# Designing a minibinder for a DUF6881 protein

The target is the DUF6881 domain-containing protein from Aliiroseovarius crassostreae.

Target sequence: MYYLKITYKQDFDSMSRVQYCEIGDGLYAMRCIEELRNGQFGCASQEHPTGTNGVVLPQGVFPEKDALWSLEGEFTAEEISRDEFYDVWVRVAVNS

Starting binder sequence: RSEILLSLEKEYSPKEAELLFEALLKVVAEVDESNSVEEVREVLKYYARELGVKGVSDKSISSYAFMILHHPGFRQALEEALKQ

This is the structural model for those sequences.
């Protein structure tokens, strides 16, 4: 299991700029958080794949962590700690 | 006019942006969440070559493939544009 913060180069109203992902066993997204352009956040999970504020859990198998860095260009990605992901999740899922 | 095309016009000439946008639309019409990033990348490369897209790097091709699969907003915007 690992955690990603993905920042997208493109910045327009219908697309979130920052995406936080919890990538579980089998390389599926378990939870996600998106920062929307208006500064609001939404989140989704396996239990609630159509989440809050129009955020939907990414589907499909994610690339292996080592392969992810070769895909950067229109986005950048960084691995974050579980604690960093959890801090954002609690703020969004509990306080939004 | 699609927000994705407008965004591409910030990075590419208007001609290249339109060709790349058309390639992205063809990919979205052909692939789904059962495809791997590598499969989507190969489909996008195919359509970019078919349409004569010249100004897009292999890195950008790979990134767009990732975004089609794993950024639901990006995919949804392309799907909306495909219906027009």
């Amino acid at each position: 299991m690992y955690y990603l913060k993905i920042t997208y180069k493109q910045d327009f109203d219908s697309m979130s700029r920052v995406q936080y992902c919890e990538i579980g066993d089998g390389l599926y997204a378990m939870r996600c958080i998106e920062e929307l352009r208006n500064g609001q956040f939404g989140c989704a999970s396996q239990e609630h794949p159509t989440g809050t504020n129009g955020v939907v859990l990414p589907q499909g198998v994610f690339p292996e962590k080592d392969a992810l860095w070769s895909l950067e260009g229109e986005f950048t990605a960084e691995e974050i700690s579980r604690d960093e992901f959890y801090d954002v999740w609690v703020r969004v899922a509990v306080n939004s | 006019r699609s927000e994705i095309l407008l965004s591409l016009e910030k990075e590419y000439s208007p001609k290249e942006a339109e060709l790349l946008f058309e390639a992205l639309l063809k990919v979205v019409a052909e692939v789904d969440e059962s495809n791997s990033v590598e499969e989507v990348r190969e489909v996008l490369k195919y359509y970019a070559r078919e349409l004569g897209v010249k100004g897009v790097s292999d890195k950008s091709i790979s990134s767009y493939a990732f975004m089609i699969l794993h950024h639901p907003g990006f995919r949804q915007a392309l799907e909306e544009a495909l219906k027009q």

All structures and binding effects here are computed rather than measured, and may be mistaken.

## Helix 4 and its neighbours

The first candidate is E11K+H70W, and binding is predicted to hold about level. In binder helix 1, Lys11 trades a salt bridge with target Lys9 for one with target Glu74. In helix 4, Trp70 gives up histidine's hydrogen bonds to the target backbone at Gln59 and Val61 but adds packing against target Ala29 and Pro58. These exchanges may cancel. The starting design remains the incumbent, the best design so far.

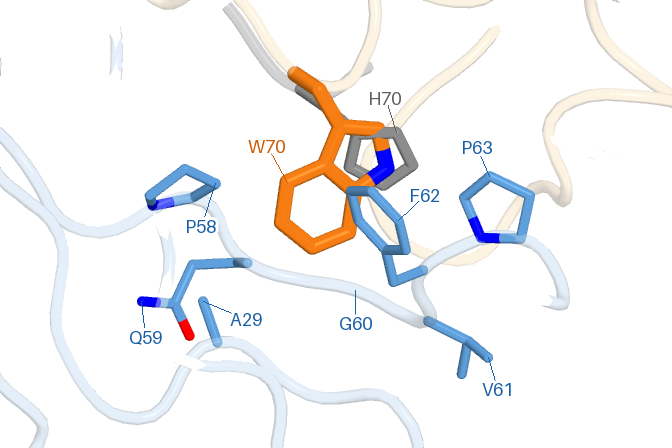
H70W beside target Ala29, Pro58, Gly60 and Phe62, with the old side chain gray, the new one orange and target residues blue. Throughout, dashed lines are the polar contacts of just the one model drawn; the discussion ignores those that don't recur across predictions.

The model suggests that I4W+F66Y hinders recognition of the target. Binder Trp4 keeps target Phe12 and also reaches Gln10 and Met15. Binder Tyr66 occupies the same target pocket as phenylalanine, lined by Ile6, Phe62, Pro63, Leu68, Leu71 and Phe75. Burying a hydroxyl among these nonpolar groups may be costly, although either mutation could be responsible.

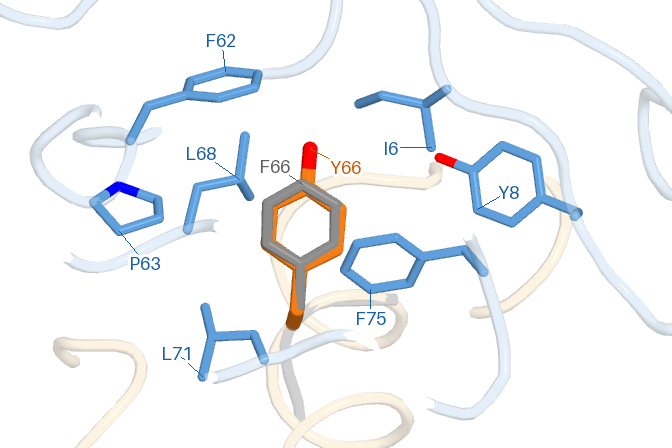
F66Y among target Ile6, Phe62, Leu68, Leu71 and Phe75.

H71I+A77S reads as a large loss in predicted affinity. In the incumbent, the binder's loop residue His71 rests against target Tyr8, while Ala77 in helix 5 has no stable partner. The candidate cannot be placed reliably on the target, so there are no new contacts to explain the loss.

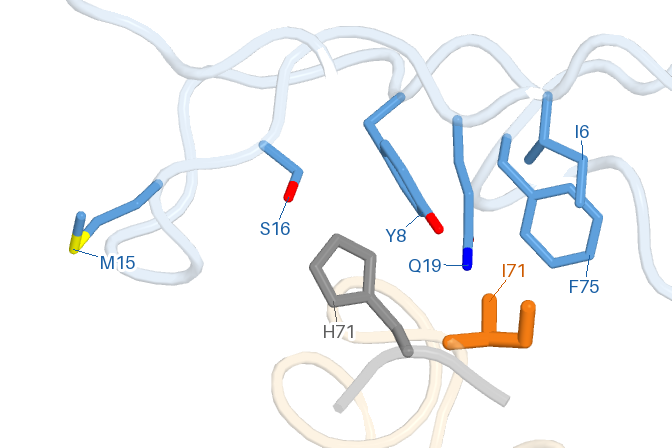
H71I near target Tyr8, Met15, Ser16 and Gln19.

E11Y+F66R is expected to make a much worse binder. It removes both the salt bridge to target Lys9 and the phenyl ring in the hydrophobic pocket, and no dependable binding geometry emerges. Arginine's charge is plausibly unwelcome in such nonpolar surroundings.

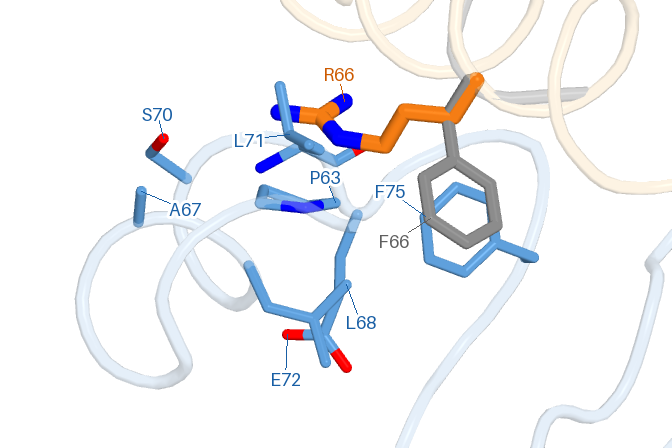
F66R, laid onto the incumbent's pose, near target Pro63, Leu68, Leu71 and Phe75.

Candidate S60M+F74Y is modelled as affinity-lowering. Binder Met60 lies against target Gly73 and Glu74 but loses serine's hydrogen bond to Glu74. Further along helix 4, Ser63 and Phe66 also shed some packing. Binder Tyr74 gains contact with target Phe12, so the disturbance of helix 4 seems the likelier cause.

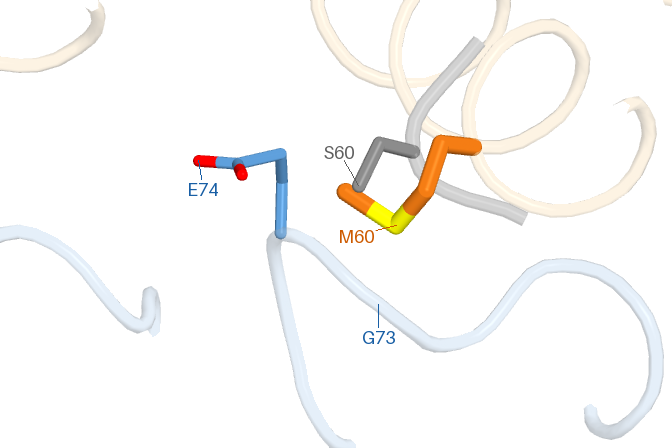
S60M beside target Gly73 and Glu74.

With F66L+P72L, the binder's predicted hold on the target is far looser. Leucine offers less surface to the pocket than phenylalanine, and replacing binder Pro72 removes a rigid ring that sits against target Val56 and Pro58. Either could matter, but the modelled complex is too uncertain to show how.

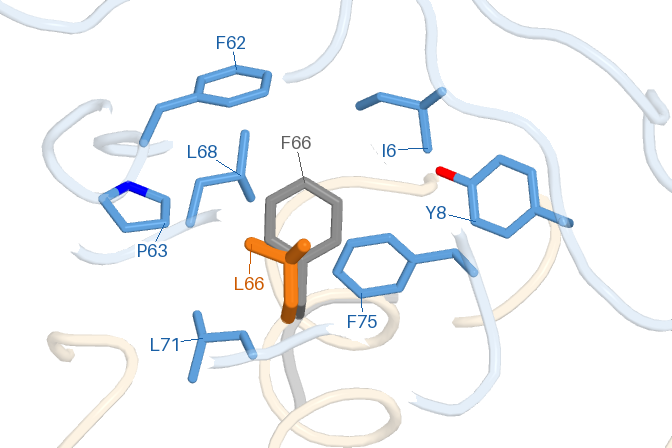
F66L among target Ile6, Phe62, Pro63 and Phe75.

## Helix 1, helix 5 and the pocket

Next comes S7D+E33P, for which predicted binding improves. Binder Asp7 lies against target Gln10 and Phe12 as serine did, and the binder loop still meets target Gln59 through Pro33. Binder Met67 gains contact with target Gln10. Proline may steady the loop, but such similar contacts leave the gain largely unexplained. Both mutations are carried forward in the new incumbent.

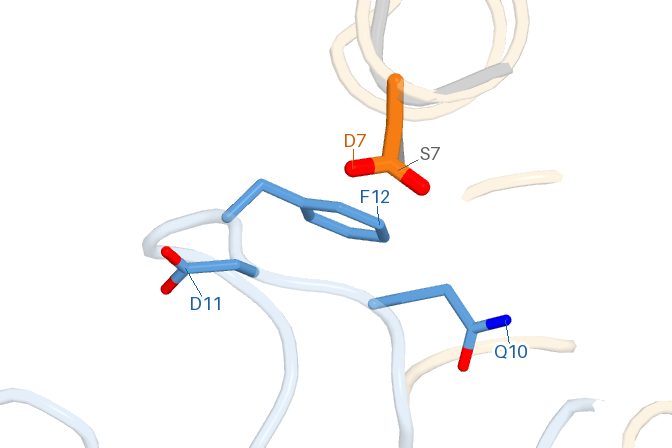
S7D beside target Gln10, Asp11 and Phe12.

The model indicates that Y64F+G73K impairs recognition. Binder Phe64 still touches target Glu74, though without a hydroxyl to offer this acidic neighbour. Lys73, in binder helix 5, reaches target Leu36 and hydrogen-bonds to the backbone of Gly54, where glycine had no lasting contact. Meanwhile, the incumbent's hydrogen bond from His71 to target Ser16 disappears. This pair alone cannot show which mutation is costly.

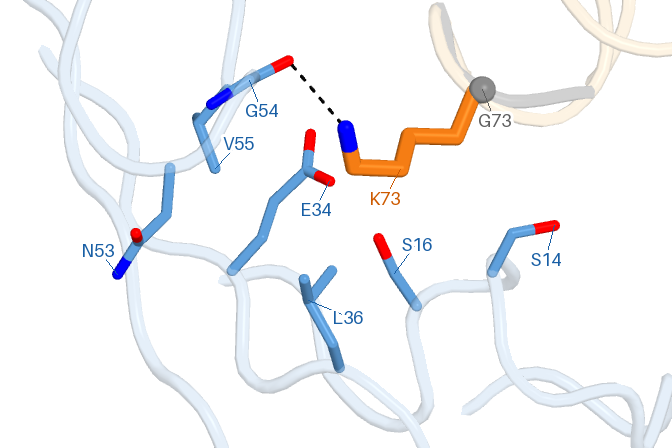
G73K near target Ser16, Leu36 and Gly54.

The reading for D7E+F66L is a steep drop in expected affinity. Binder Leu66 retains only target Pro63 and Phe75, losing Ile6, Phe62, Leu68 and Leu71, which suggests an underfilled pocket. The longer binder Glu7 keeps target Phe12 but loses Gln10, and may add to the cost.

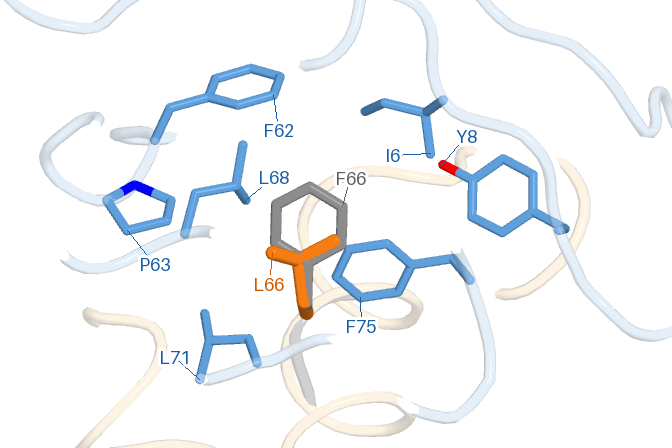
F66L with target Ile6, Phe62, Pro63, Leu68, Leu71 and Phe75.

V37L+F66W is predicted to give a far poorer binder. Leu37, in binder helix 3, touches target Leu71 as valine did. Binder Trp66 keeps the pocket contacts and adds a hydrogen bond to target Tyr8. Yet binder Ser60 and Met67 lose packing against target Glu74 and Phe75, respectively, and the bond to target Ser16 breaks. An oversized ring may displace its neighbours.

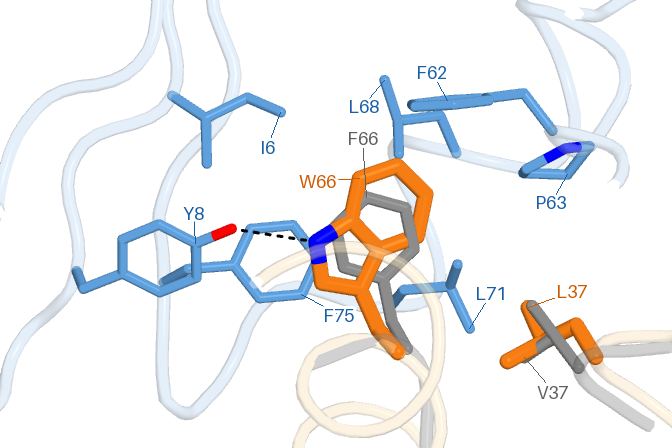
V37L+F66W near target Tyr8, Leu71 and Phe75.

Candidate D7L+Y64L is computed to be strongly affinity-lowering. The leucines keep their predecessors' target partners: Gln10 and Phe12 for position 7, Glu74 for position 64. Packing thins elsewhere, at binder Ser60, Phe66 and Met67. Nonpolar replacements may suit these partly polar sites poorly, though their effects cannot be separated.

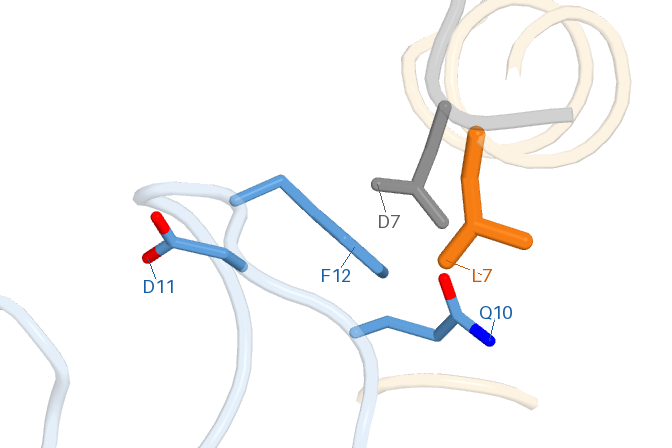
D7L beside target Gln10, Asp11 and Phe12.

With H71N+G73K, the modelled hold on the target is tighter. Binder Asn71 gives up histidine's contact with target Met15 but preserves the packing against Tyr8 and the hydrogen bond to Ser16. Binder Lys73 again reaches target Leu36 and Gly54, a pairing suited to its nonpolar stem and hydrogen-bonding tip. Unlike Y64F+G73K, this candidate keeps both binder Tyr64 and the bond to target Ser16, which may explain the difference. It becomes the incumbent.

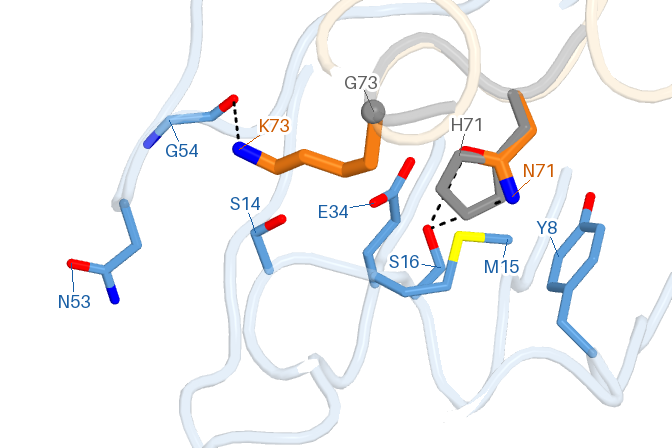
H71N+G73K near target Tyr8, Met15, Ser16 and Gly54.

## The pocket's rim and the target's loops

For S62G+H70A, predicted binding worsens. Binder Gly62 nearly loses touch with target Leu71, and glycine may weaken helix 4. Binder Ala70 keeps its backbone bond to target Gln19 and its contact with Phe62, but loses Gly60 and the bonds to Gln59 and Val61. The Trp70 candidate lost those bonds without a net penalty, so any cost here may reflect the lack of compensating packing.

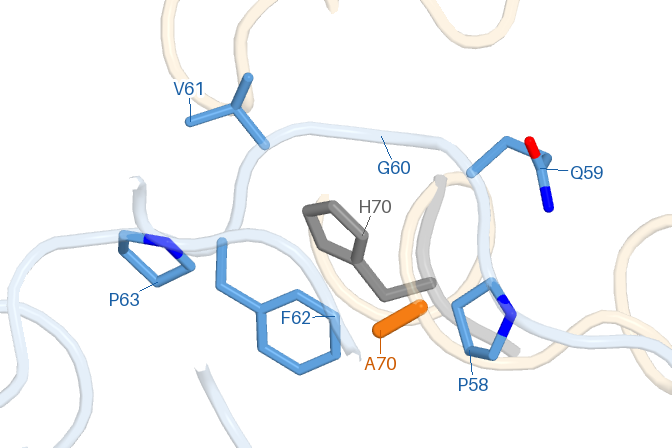
H70A beside target Gln59, Gly60, Val61 and Phe62.

The model suggests that K15E+F74Y leaves recognition about the same. Position 15, in binder helix 2, makes no persistent contact with either side chain. Binder Tyr74 keeps target Met15 and adds Phe12, without evident benefit. This apparent tolerance points toward S60M as the liability in S60M+F74Y. The incumbent stays.

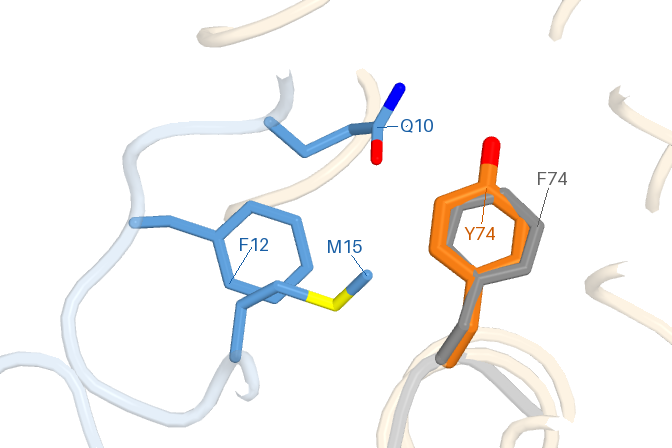
F74Y near target Gln10, Phe12 and Met15.

K59A+F66W reads as a large loss in computed affinity. Binder Lys59 lay against target Glu72, whereas alanine only grazes that region. Binder Trp66 again bonds to target Tyr8, and the bond from binder position 71 to target Ser16 again disappears. The recurrence with a different companion mutation strengthens the inference that tryptophan is too bulky.

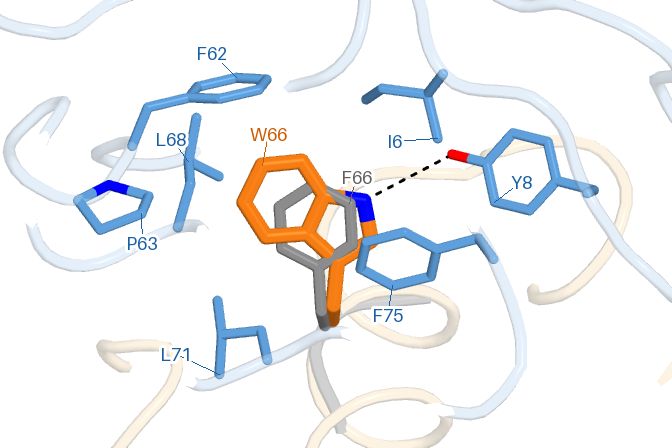
F66W among target Tyr8, Phe62, Leu71 and Phe75.

D7S+K73G, which restores starting residues, is expected to make a much weaker binder. Binder Ser7 hydrogen-bonds to target Gln10 but lacks the packing and the bond to the target's Asp11 backbone that aspartate makes in the incumbent. The salt bridge from binder Lys10 to target Asp11 also goes. Binder Gly73 loses target Leu36 and Gly54, so both sites plausibly contribute.

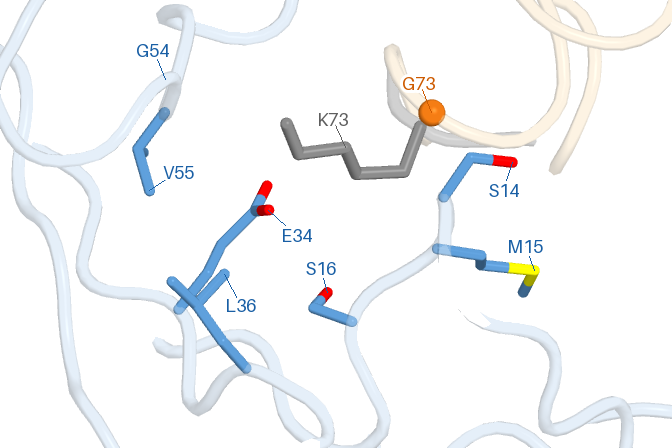
K73G near target Ser14, Leu36 and Gly54.

Candidate E3R+S60A is predicted to be affinity-lowering. Binder Arg3 loses glutamate's packing against target Phe12 and its hydrogen bond to Ser14, and the contacts of nearby binder Ile4 and Asp7 shift. Binder Ala60 has no hydroxyl to bond with target Glu74. Both replacements of Ser60 thus sacrifice that bond, although neither is tested alone.

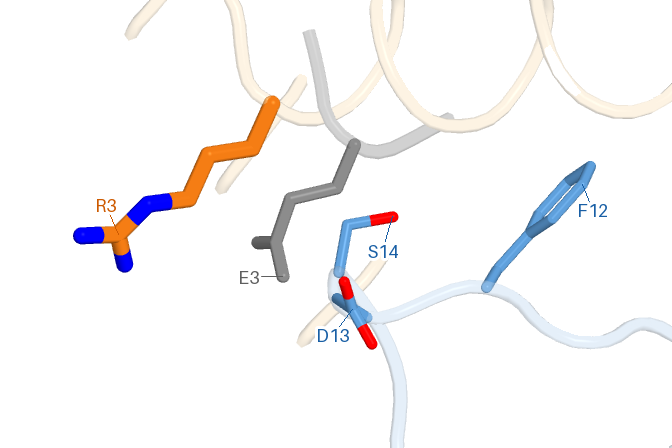
E3R beside target Phe12, Asp13 and Ser14.

With Y64V+F66K, the expected hold on the target is far looser. Binder helix 4 loses the aromatic rings that met target Glu74 and the hydrophobic pocket, and the model finds no convincing arrangement of the complex. As with arginine, the cost of burying a charge at position 66 is a plausible cause.

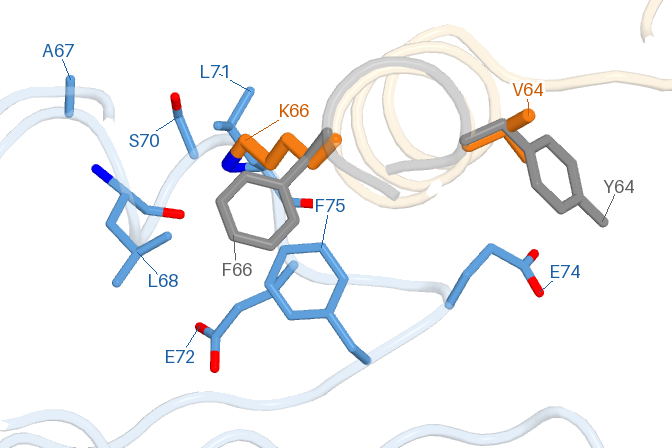
Y64V+F66K, laid onto the incumbent's pose, near target Leu68, Leu71, Glu74 and Phe75.

For I4V+K73G, computed binding worsens. Binder Val4 still touches target Phe12, but Gly73 forfeits target Leu36 and Gly54 and only brushes Ser14. Binder Asn71 loses its bond to target Ser16, while it and Met67 gain contact with target Met15. Because I4V is conservative and keeps its partner, removing the lysine seems the likelier cause.

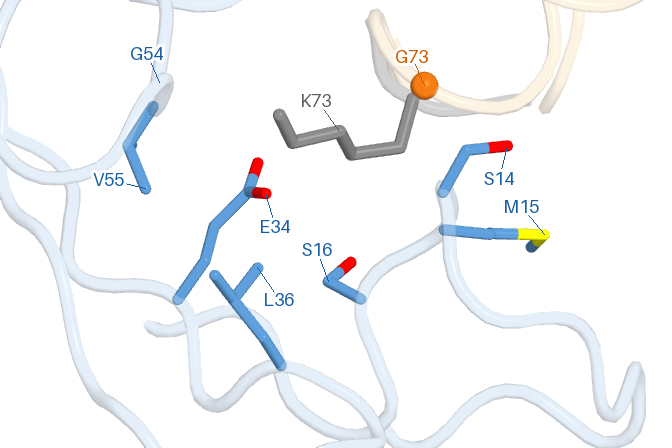
K73G with target Met15, Ser16, Leu36 and Gly54.

## The whole interface

The best design carries S7D+E33P+H71N+G73K. It is predicted to bind far better than the starting design, and its interface is modelled with confidence.

Final binder sequence: RSEILLDLEKEYSPKEAELLFEALLKVVAEVDPSNSVEEVREVLKYYARELGVKGVSDKSISSYAFMILHNPKFRQALEEALKQ

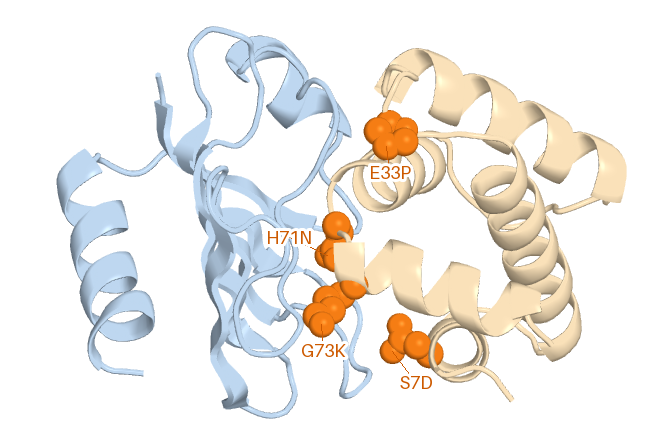
The final complex, with the target pale blue, the binder pale orange and the side chains that differ from the start as orange spheres.

The predictions favor a binder that anchors helix 4 in the target's hydrophobic pocket with Phe66. Every candidate with a smaller, larger, hydroxylated or charged side chain there fares worse. Around this anchor, they favor a small hydrogen-bonding Ser60 and an aromatic Tyr64 facing target Glu74, and a ring at position 70 against target Gly60 and Phe62. Binder Ser63 and Met67 also make contacts, but are never varied.

Beyond helix 4, the favored binder has a polar Asn71 bonded to target Ser16, a rigid Pro72 against target Val56 and Pro58, and a long Lys73 reaching target Leu36 and Gly54. In helix 1, acidic Glu3 and Asp7, together with Lys10, engage the target loop from Gln10 to Ser14, while the binder's own loop presents Pro33 to target Gln59.

Because the mutations come in pairs, these individual preferences remain inferences. Taken together, the predictions argue against charging, underfilling or crowding the pocket, against stripping hydrogen bonds from its rim without compensation, and against assuming that an added contact makes a better design.